# Editing a nanobody against a Thermotogae cofactor biosynthesis protein

The starting design is a 126-residue nanobody that lays its CDR3 loop along a strand of the target, a dinitrogenase iron-molybdenum cofactor biosynthesis domain-containing protein from Thermotogae. All structures and effects on binding described here come from computation rather than experiment.

Target sequence: MKIAVPVKEKSMNSIPDDRFARAKYFLIYDPETGNEEYIEPDNSVAHGAGPMAVNMLTKKGVDALIAFHLGGNAIQAIEAAGIAFYEAFVGTAKENIDAVLRKRK

Starting nanobody: QVQLVESGGGLVQAGGSLRLSCAASGRTPIITKMGWFRQAQGKEREFVATILWIDDKTYYTNSVKGRFTISRDDATNTVYLQMNSLKPEDTAIYYCAASPILMRSLPGSEEYFGYWGQGTQVTVSS

Backbone model:
Amino acid sequence: MKIAVPVKEKSMNSIPDDRFARAKYFLIYDPETGNEEYIEPDNSVAHGAGPMAVNMLTKKGVDALIAFHLGGNAIQAIEAAGIAFYEAFVGTAKENIDAVLRKRK
Amino acid sequence: QVQLVESGGGLVQAGGSLRLSCAASGRTPIITKMGWFRQAQGKEREFVATILWIDDKTYYTNSVKGRFTISRDDATNTVYLQMNSLKPEDTAIYYCAASPILMRSLPGSEEYFGYWGQGTQVTVSS
């Protein structure tokens, strides 16, 4: 199960970015390998940034997204893609990821 | 596709108890929460209870707090609603619902439940 988190820094210790589609980076974490991948989202579009970000996450094989909030178009896109969405809590990306993984065993 | 099947409805006298079950089956979406809604004849469907898969945190509409308990069995992807001290105003069709979207700030919002059962009738006589 690959997990995506919008982050402000290229680190598991980063705080999640409070923006989803226009976040500085997406952390994509694979708990089976321990691999951390960091992606800069494409911010060149004026409209549809949320659905475009969701499409990129789908292409990366993301199963779950952790973020503080999503816009309505992003919510629709996440649901259509079959990606689980978890509302982030105040803490690091690692703390948020560990909470999701602990209950998804 | 997720399939939700409710059971346990029926007729009961006021003050009685019923336990509803809902099993989720089918192809694997990741489910982040499940819940119960109800619709009385002539009324809009209303939130009853929800449980979050991540931490088992539960939420209830005010009219059922202290009388209804939602719980789950992770091994069988089943959610339960224990309904005690039933009142005639609890009479409704009860729907099981599931969502891939966990919004802690909006735990009872119907908008975030993408999968619904067919409903089971609960009738509470005076």

Numbering is sequential along each chain, and edits are always to the binder. In CDR3, Pro100 and Leu102 form backbone hydrogen bonds with the target strand at Phe85 and Glu87. In CDR2, Ile54 nestles among target Tyr86, Ala99, Val100 and Lys103, while binder Asp56 forms a salt bridge with that lysine. In CDR1, Ile30 rests against target Met1, Asp63, Ala84 and Arg104.

## Ile31Pro, Thr32Val, Asp55Lys

How does this variant compare with the start?

Result: It comes out far behind in the prediction, with no reliable placement. Binder Ile31 had a backbone hydrogen bond to target Arg104, and binder Thr32 lay against target Tyr86. Proline may distort CDR1, and the new lysine may repel target Lys103.

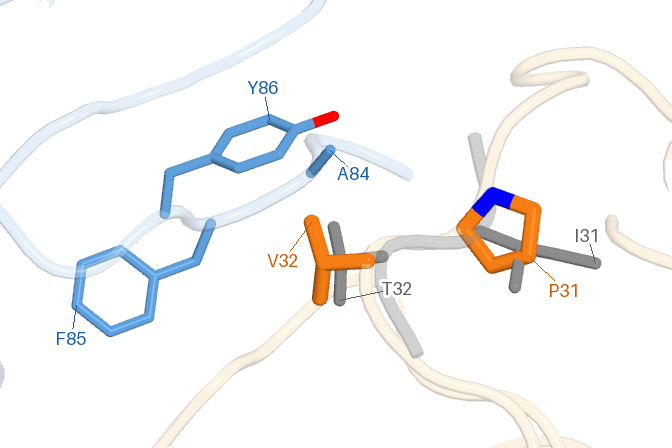
Thr32Val and Ile31Pro, old side chains gray and new ones orange, with target Ala84, Phe85 and Tyr86 in blue. In every panel, a dashed line is a polar contact in that particular model; some don't hold up in repeat predictions, and the text doesn't count them.

## Ile30Asp, Asp55Ser, Ser105Pro, Tyr112Arg

What follows from editing all three loops?

Result: Affinity is expected to fall sharply, and the binding position is uncertain. Aspartate replaces a packed hydrophobic side chain near target Asp63, possibly causing repulsion. Proline removes the hydroxyl and backbone NH of binder Ser105, which hydrogen-bonded to target Glu87.

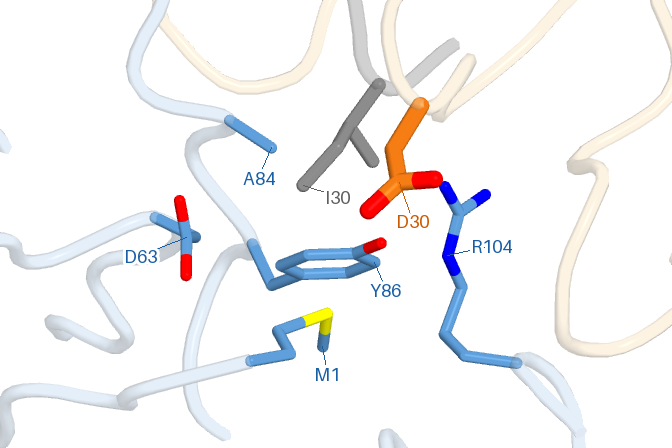
Ile30Asp laid onto the earlier pose, with target Met1, Asp63, Ala84, Tyr86 and Arg104.

## Ile31Phe, Ile101Leu, Ser105Arg, Tyr112Ser

How do these CDR1 and CDR3 edits fare?

Result: The prediction puts them far behind the start, without a dependable pose. They may disturb binder Ile101 against target Glu79 and Phe85, binder Tyr112 against target Ile75, or the serine's bonds to target Glu87.

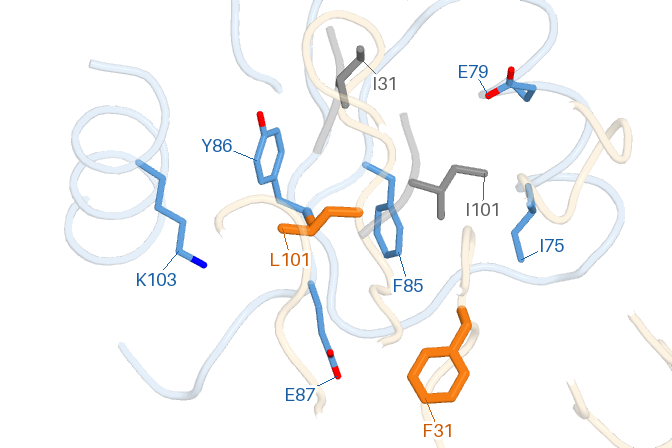
Ile101Leu and Ile31Phe, with target residues including Ile75, Glu79, Phe85 and Tyr86.

## Trp53Leu, Pro100Leu, Arg104Tyr, Gly114Lys

What do a smaller CDR2 residue and three CDR3 edits bring?

Result: They are expected to enhance affinity greatly, and all four carry forward in the best design so far. Binder Leu100 keeps the backbone bond to target Phe85 and adds packing against Glu79 and Gly82. Binder Tyr104 retains the backbone bond to target Glu87 and now lies against it, while binder Lys114 reaches the backbone of target Glu79. The leucine at 53 stays peripheral.

Elsewhere, binder Met103 gains target Ile75, and binder Ser105 loses its bonds to target Glu87. Fuller packing around the paired strand plausibly outweighs that loss, though no single edit can take the credit.

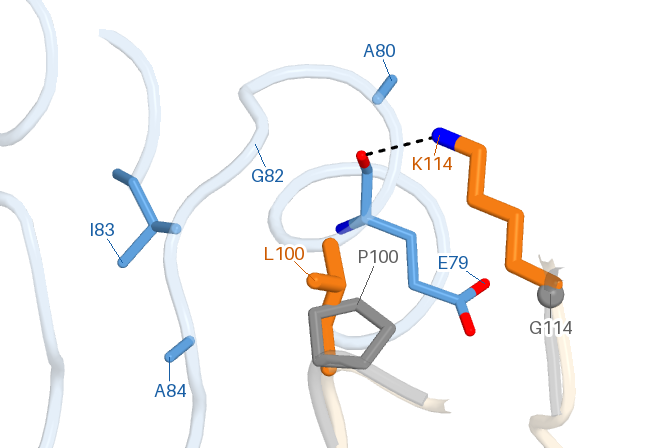
Pro100Leu and Gly114Lys, with target Glu79, Ala80, Gly82, Ile83 and Ala84.

## Arg27Tyr, Ile30Ser, Ile54Thr, Leu102Val

What if three hydrophobic side chains shrink and position 27 becomes aromatic?

Result: This variant falls far behind in the prediction and finds no convincing pose. Binder Arg27 had no lasting contact, but the other three were packed, Ile54 and Leu102 both against target Tyr86. Smaller or more polar replacements probably cover that surface less well.

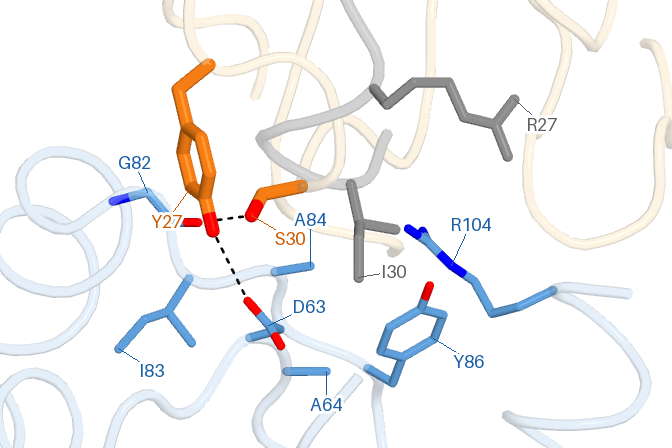
Ile30Ser and Arg27Tyr, with target residues including Asp63, Gly82, Ala84 and Arg104.

## Ile54Val, Asp55Ala, Leu102Ile

How do two conservative swaps and an alanine compare?

Result: A large reduction in affinity is expected. Binder Val54 and Ile102 still meet target Tyr86, and the strand pairing survives. However, binder Ile30, Leu100 and Met103 lose target Asp63, Glu79 and Ile75, respectively, suggesting a subtly shifted fit.

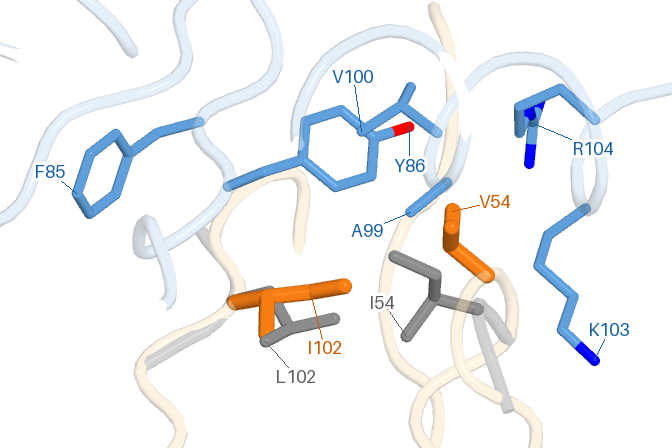
Ile54Val and Leu102Ile, with target residues including Phe85, Tyr86, Val100 and Lys103.

## Asp55Asn, Leu102Ile

What happens with these edits when binder Ile54 stays?

Result: The pair comes out far behind in the prediction. Both positions keep their contacts, and only the packing of binder Ile30 against target Arg104 disappears, so contacts explain little. Isoleucine branches closer to the backbone than leucine and may fit less comfortably, but the lost charge at 55 could also matter.

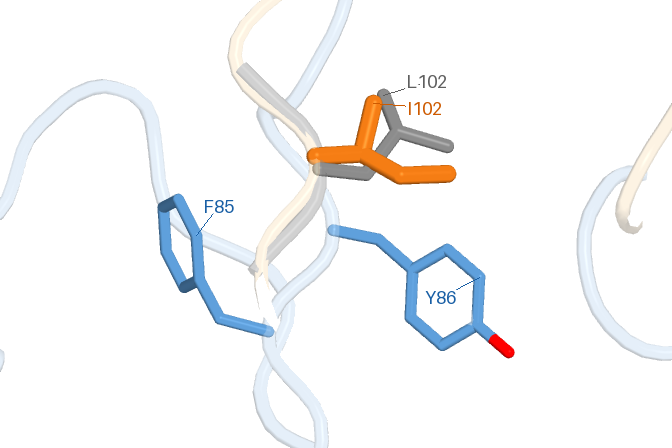
Leu102Ile, with target Phe85 and Tyr86.

## Ile54Leu, Leu100Tyr, Tyr104His

What is the effect of reshaping three packed side chains?

Result: It is expected to reduce affinity greatly, and no trustworthy pose emerges. Tyrosine may be too bulky where binder Leu100 met target Glu79 and Gly82. The other edits may weaken packing against target Tyr86 and Glu87.

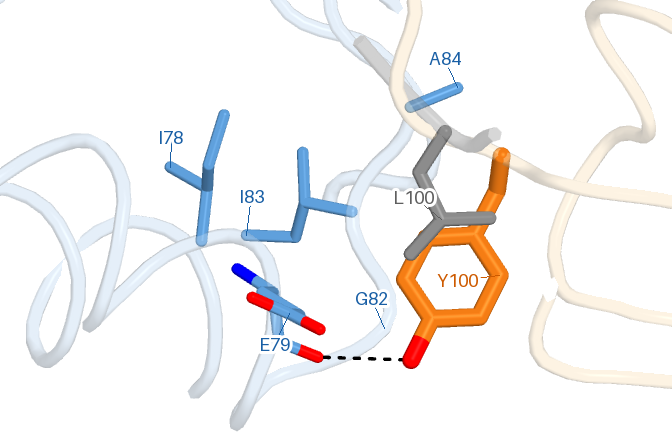
Leu100Tyr, with target Ile78, Glu79, Gly82, Ile83 and Ala84.

## Pro29Asn, Ile31Leu

How does a variant confined to CDR1 fare?

Result: It comes out ahead in the prediction, and both edits are kept. Binder Pro29 lay against target Gly82, whereas the new residues only graze the target. Binder Arg27 gains a hydrogen bond to that glycine's backbone, while binder Ile30 leaves target Met1, Asp63 and Ala84. Removing proline may let the loop settle differently, though the contacts do not clearly explain the gain.

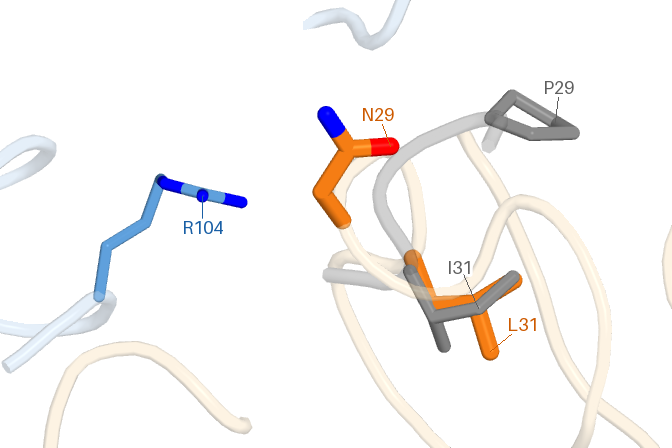
Pro29Asn and Ile31Leu, the old binder laid onto the new pose, with target Arg104.

## Lys33Ser, Pro107Ile, Tyr112Arg

What comes of editing one contact residue and two with no lasting contact?

Result: These edits are expected to enhance affinity and join the best design so far. Binder position 112 trades packing against target Ile75 for a salt bridge with Glu79 on the same helix. Binder Met103 gains target Leu70, and binder Leu100 loses target Gly82. Charge pairing is a plausible cause, although the edits at 33 and 107, still without stable contacts, could influence loop shape.

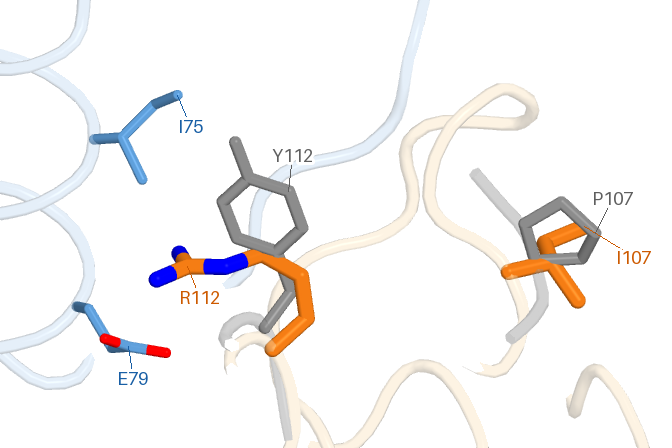
Tyr112Arg and Pro107Ile, with target Ile75 and Glu79.

## Ile54Ser, Leu102Ile

How does serine at 54 combine with isoleucine at 102?

Result: The combination lands far behind in the prediction. Serine merely brushes the patch around target Tyr86, Ala99 and Lys103 that binder Ile54 filled, probably sacrificing hydrophobic burial. Binder Ile102 keeps leucine's contacts but again appears in a trailing variant.

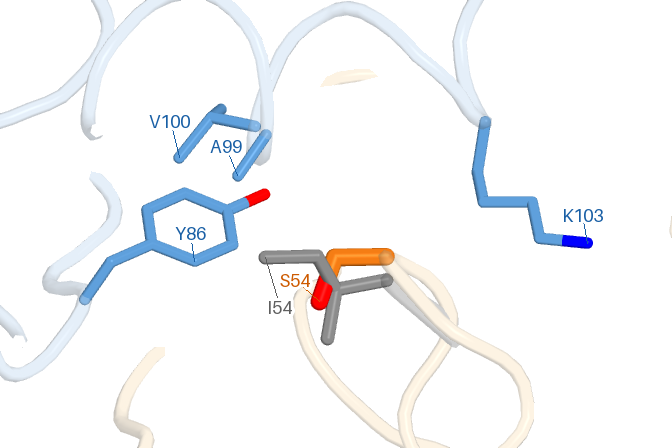
Ile54Ser, with target Tyr86, Ala99, Val100 and Lys103.

## Tyr104Asn, Lys114Arg

What if a ring becomes an amide and lysine becomes arginine?

Result: Predicted affinity is much reduced. Binder Asn104 holds the backbone bond to target Glu87 without tyrosine's packing. Binder Arg114 misses the backbone of target Glu79, suggesting that positive charge alone is insufficient there. A backbone bond from binder Leu31 to target Arg104, present in the best design so far, also disappears.

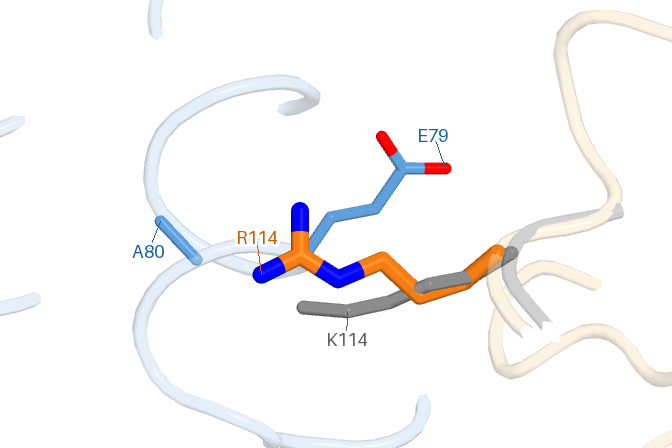
Lys114Arg, with target Glu79 and Ala80.

## Asn29Ser, Tyr104Glu, Arg112Tyr

How does restoring binder Tyr112 alongside two other edits turn out?

Result: In the prediction, the variant trails by a wide margin. Binder Ser29 preserves a backbone bond to target Arg104, but the salt bridge to target Glu79 is gone. Binder Glu104 gives up packing against target Glu87 and may repel it. Binder Met103 also loses target Leu70 and Ile75.

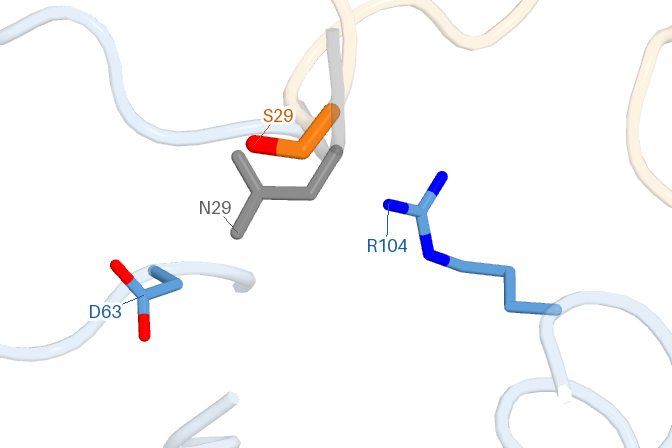
Asn29Ser, with target Asp63 and Arg104.

## Asn29Tyr, Ile30Leu, Asp55Tyr

What do two tyrosines and a leucine do at the rim?

Result: They come out behind in the prediction. Both rings only skim the target, and binder residue 30 moves from target Gly82 to Asp63. Binder positions 29 and 31 lose their backbone bonds to target Arg104, which may loosen CDR1.

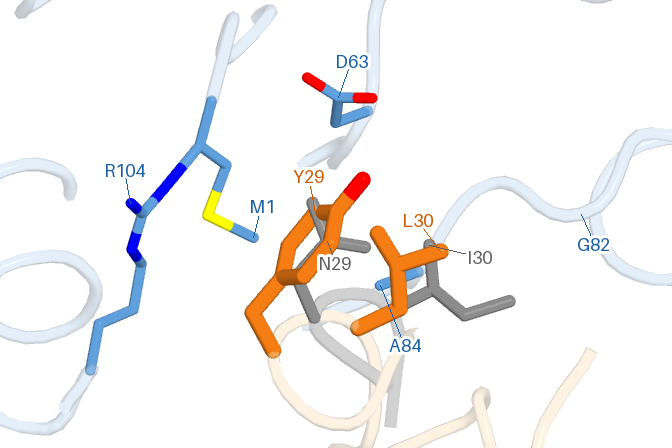
Ile30Leu and Asn29Tyr, with target Met1, Asp63, Gly82, Ala84 and Arg104.

## Asp55Gln, Leu102Asn, Lys114Tyr

Where do two amides and a tyrosine leave the design?

Result: They are expected to reduce affinity substantially. Binder Asn102 maintains the strand pairing, but its polar amide probably suits the ring of target Tyr86 less than leucine does. Binder Tyr114 replaces the hydrogen bond to target Glu79 with packing. Other contacts shift, with gains at target Ile75 and losses at Leu70 and Val100.

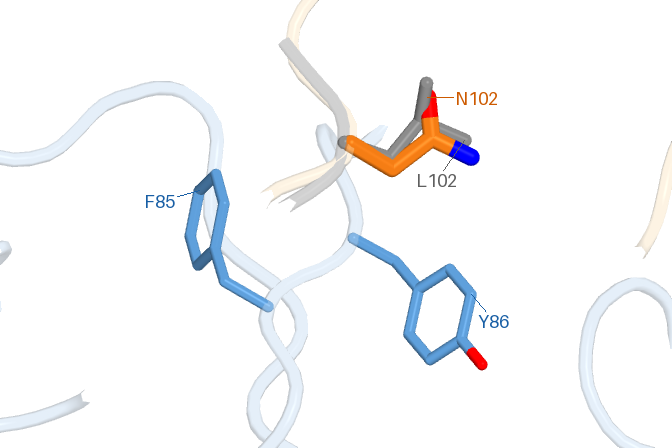
Leu102Asn, with target Phe85 and Tyr86.

## Leu31Arg, Ile54Leu, Leu102Tyr, Tyr104Val

How do these edits around target Tyr86 and Glu87 compare?

Result: The prediction places them far behind. Strand pairing persists with binder Tyr102, but binder Arg31 loses the bond to target Arg104. Binder Leu54 and Val104 lose packing against target Ala99 and Glu87, respectively, and binder Met103 leaves target Leu70 and Ile75. Backbone pairing apparently cannot compensate for a poorer side-chain fit.

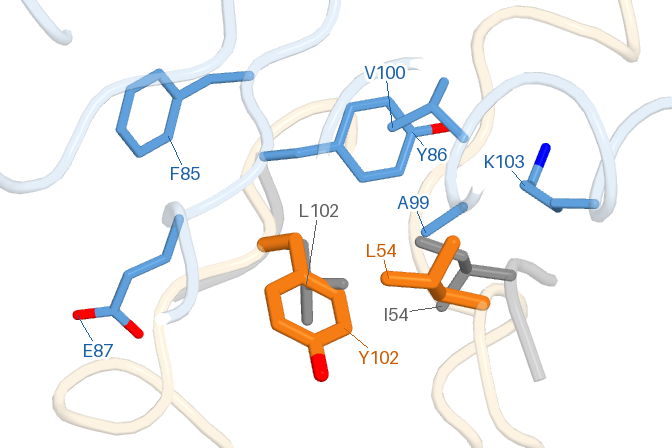
Ile54Leu and Leu102Tyr, with target residues including Tyr86, Glu87, Ala99 and Lys103.

## Asn29Trp, Leu31Asp, Lys114His

What follows from adding two rings and an acid?

Result: Affinity is expected to drop steeply, which the contacts do not readily explain. Both CDR1 backbone bonds to target Arg104 survive, and tryptophan adds packing there. Binder His114 leans on and hydrogen-bonds to target Glu79, replacing lysine's bond to its backbone, while binder Leu100 shifts from that glutamate to target Gly82.

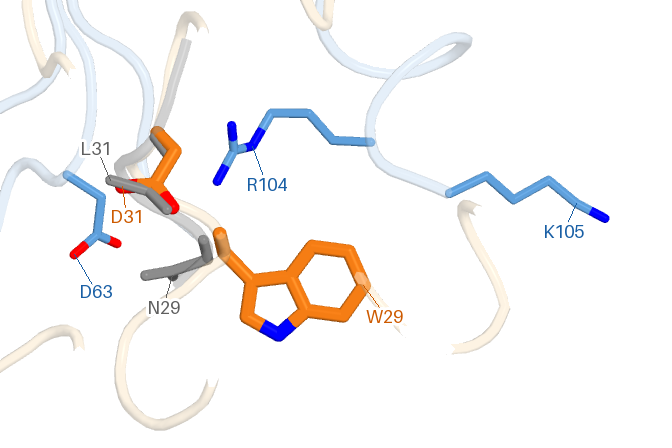
Asn29Trp and Leu31Asp, with target Asp63, Arg104 and Lys105.

## The final design and what the target wants

The best design overall carries Pro29Asn, Ile31Leu, Lys33Ser, Trp53Leu, Pro100Leu, Arg104Tyr, Pro107Ile, Tyr112Arg and Gly114Lys. It comes out far ahead of the start in the prediction, with a confidently modelled interface.

Final nanobody: QVQLVESGGGLVQAGGSLRLSCAASGRTNILTSMGWFRQAQGKEREFVATILLIDDKTYYTNSVKGRFTISRDDATNTVYLQMNSLKPEDTAIYYCAASLILMYSLIGSEERFKYWGQGTQVTVSS

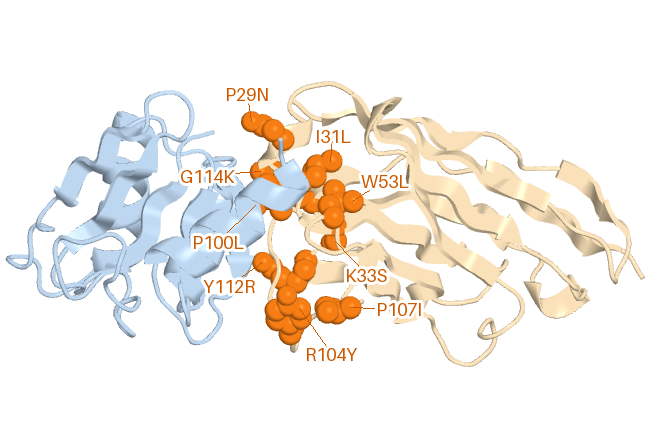
The final complex, target pale blue and binder pale orange, with side chains that differ from the start as orange spheres.

The predictions favor a CDR3 backbone paired with target Phe85 and Glu87 and surrounded by close packing from binder Leu100, Ile101, Leu102, Met103 and an aromatic Tyr104. Target Glu79 is best met by binder Arg112 for a salt bridge and Lys114 for a hydrogen bond to its backbone. In CDR2, they favor hydrophobic Ile54 between target Tyr86 and the neighboring helix, with binder Asp56 pairing with target Lys103. CDR1 contributes Arg27 against target Asp63 and Gly82, and backbone bonds from binder Asn29 and Leu31 to target Arg104.

The predictions argue against small polar residues at binder position 54, replacing Tyr104 or Lys114, and even conservative swaps of Ile54 or Leu102. Every variant replacing binder Asp55 also trails, despite its minimal contact. Because the edits always come in groups, these preferences for individual positions remain inferences.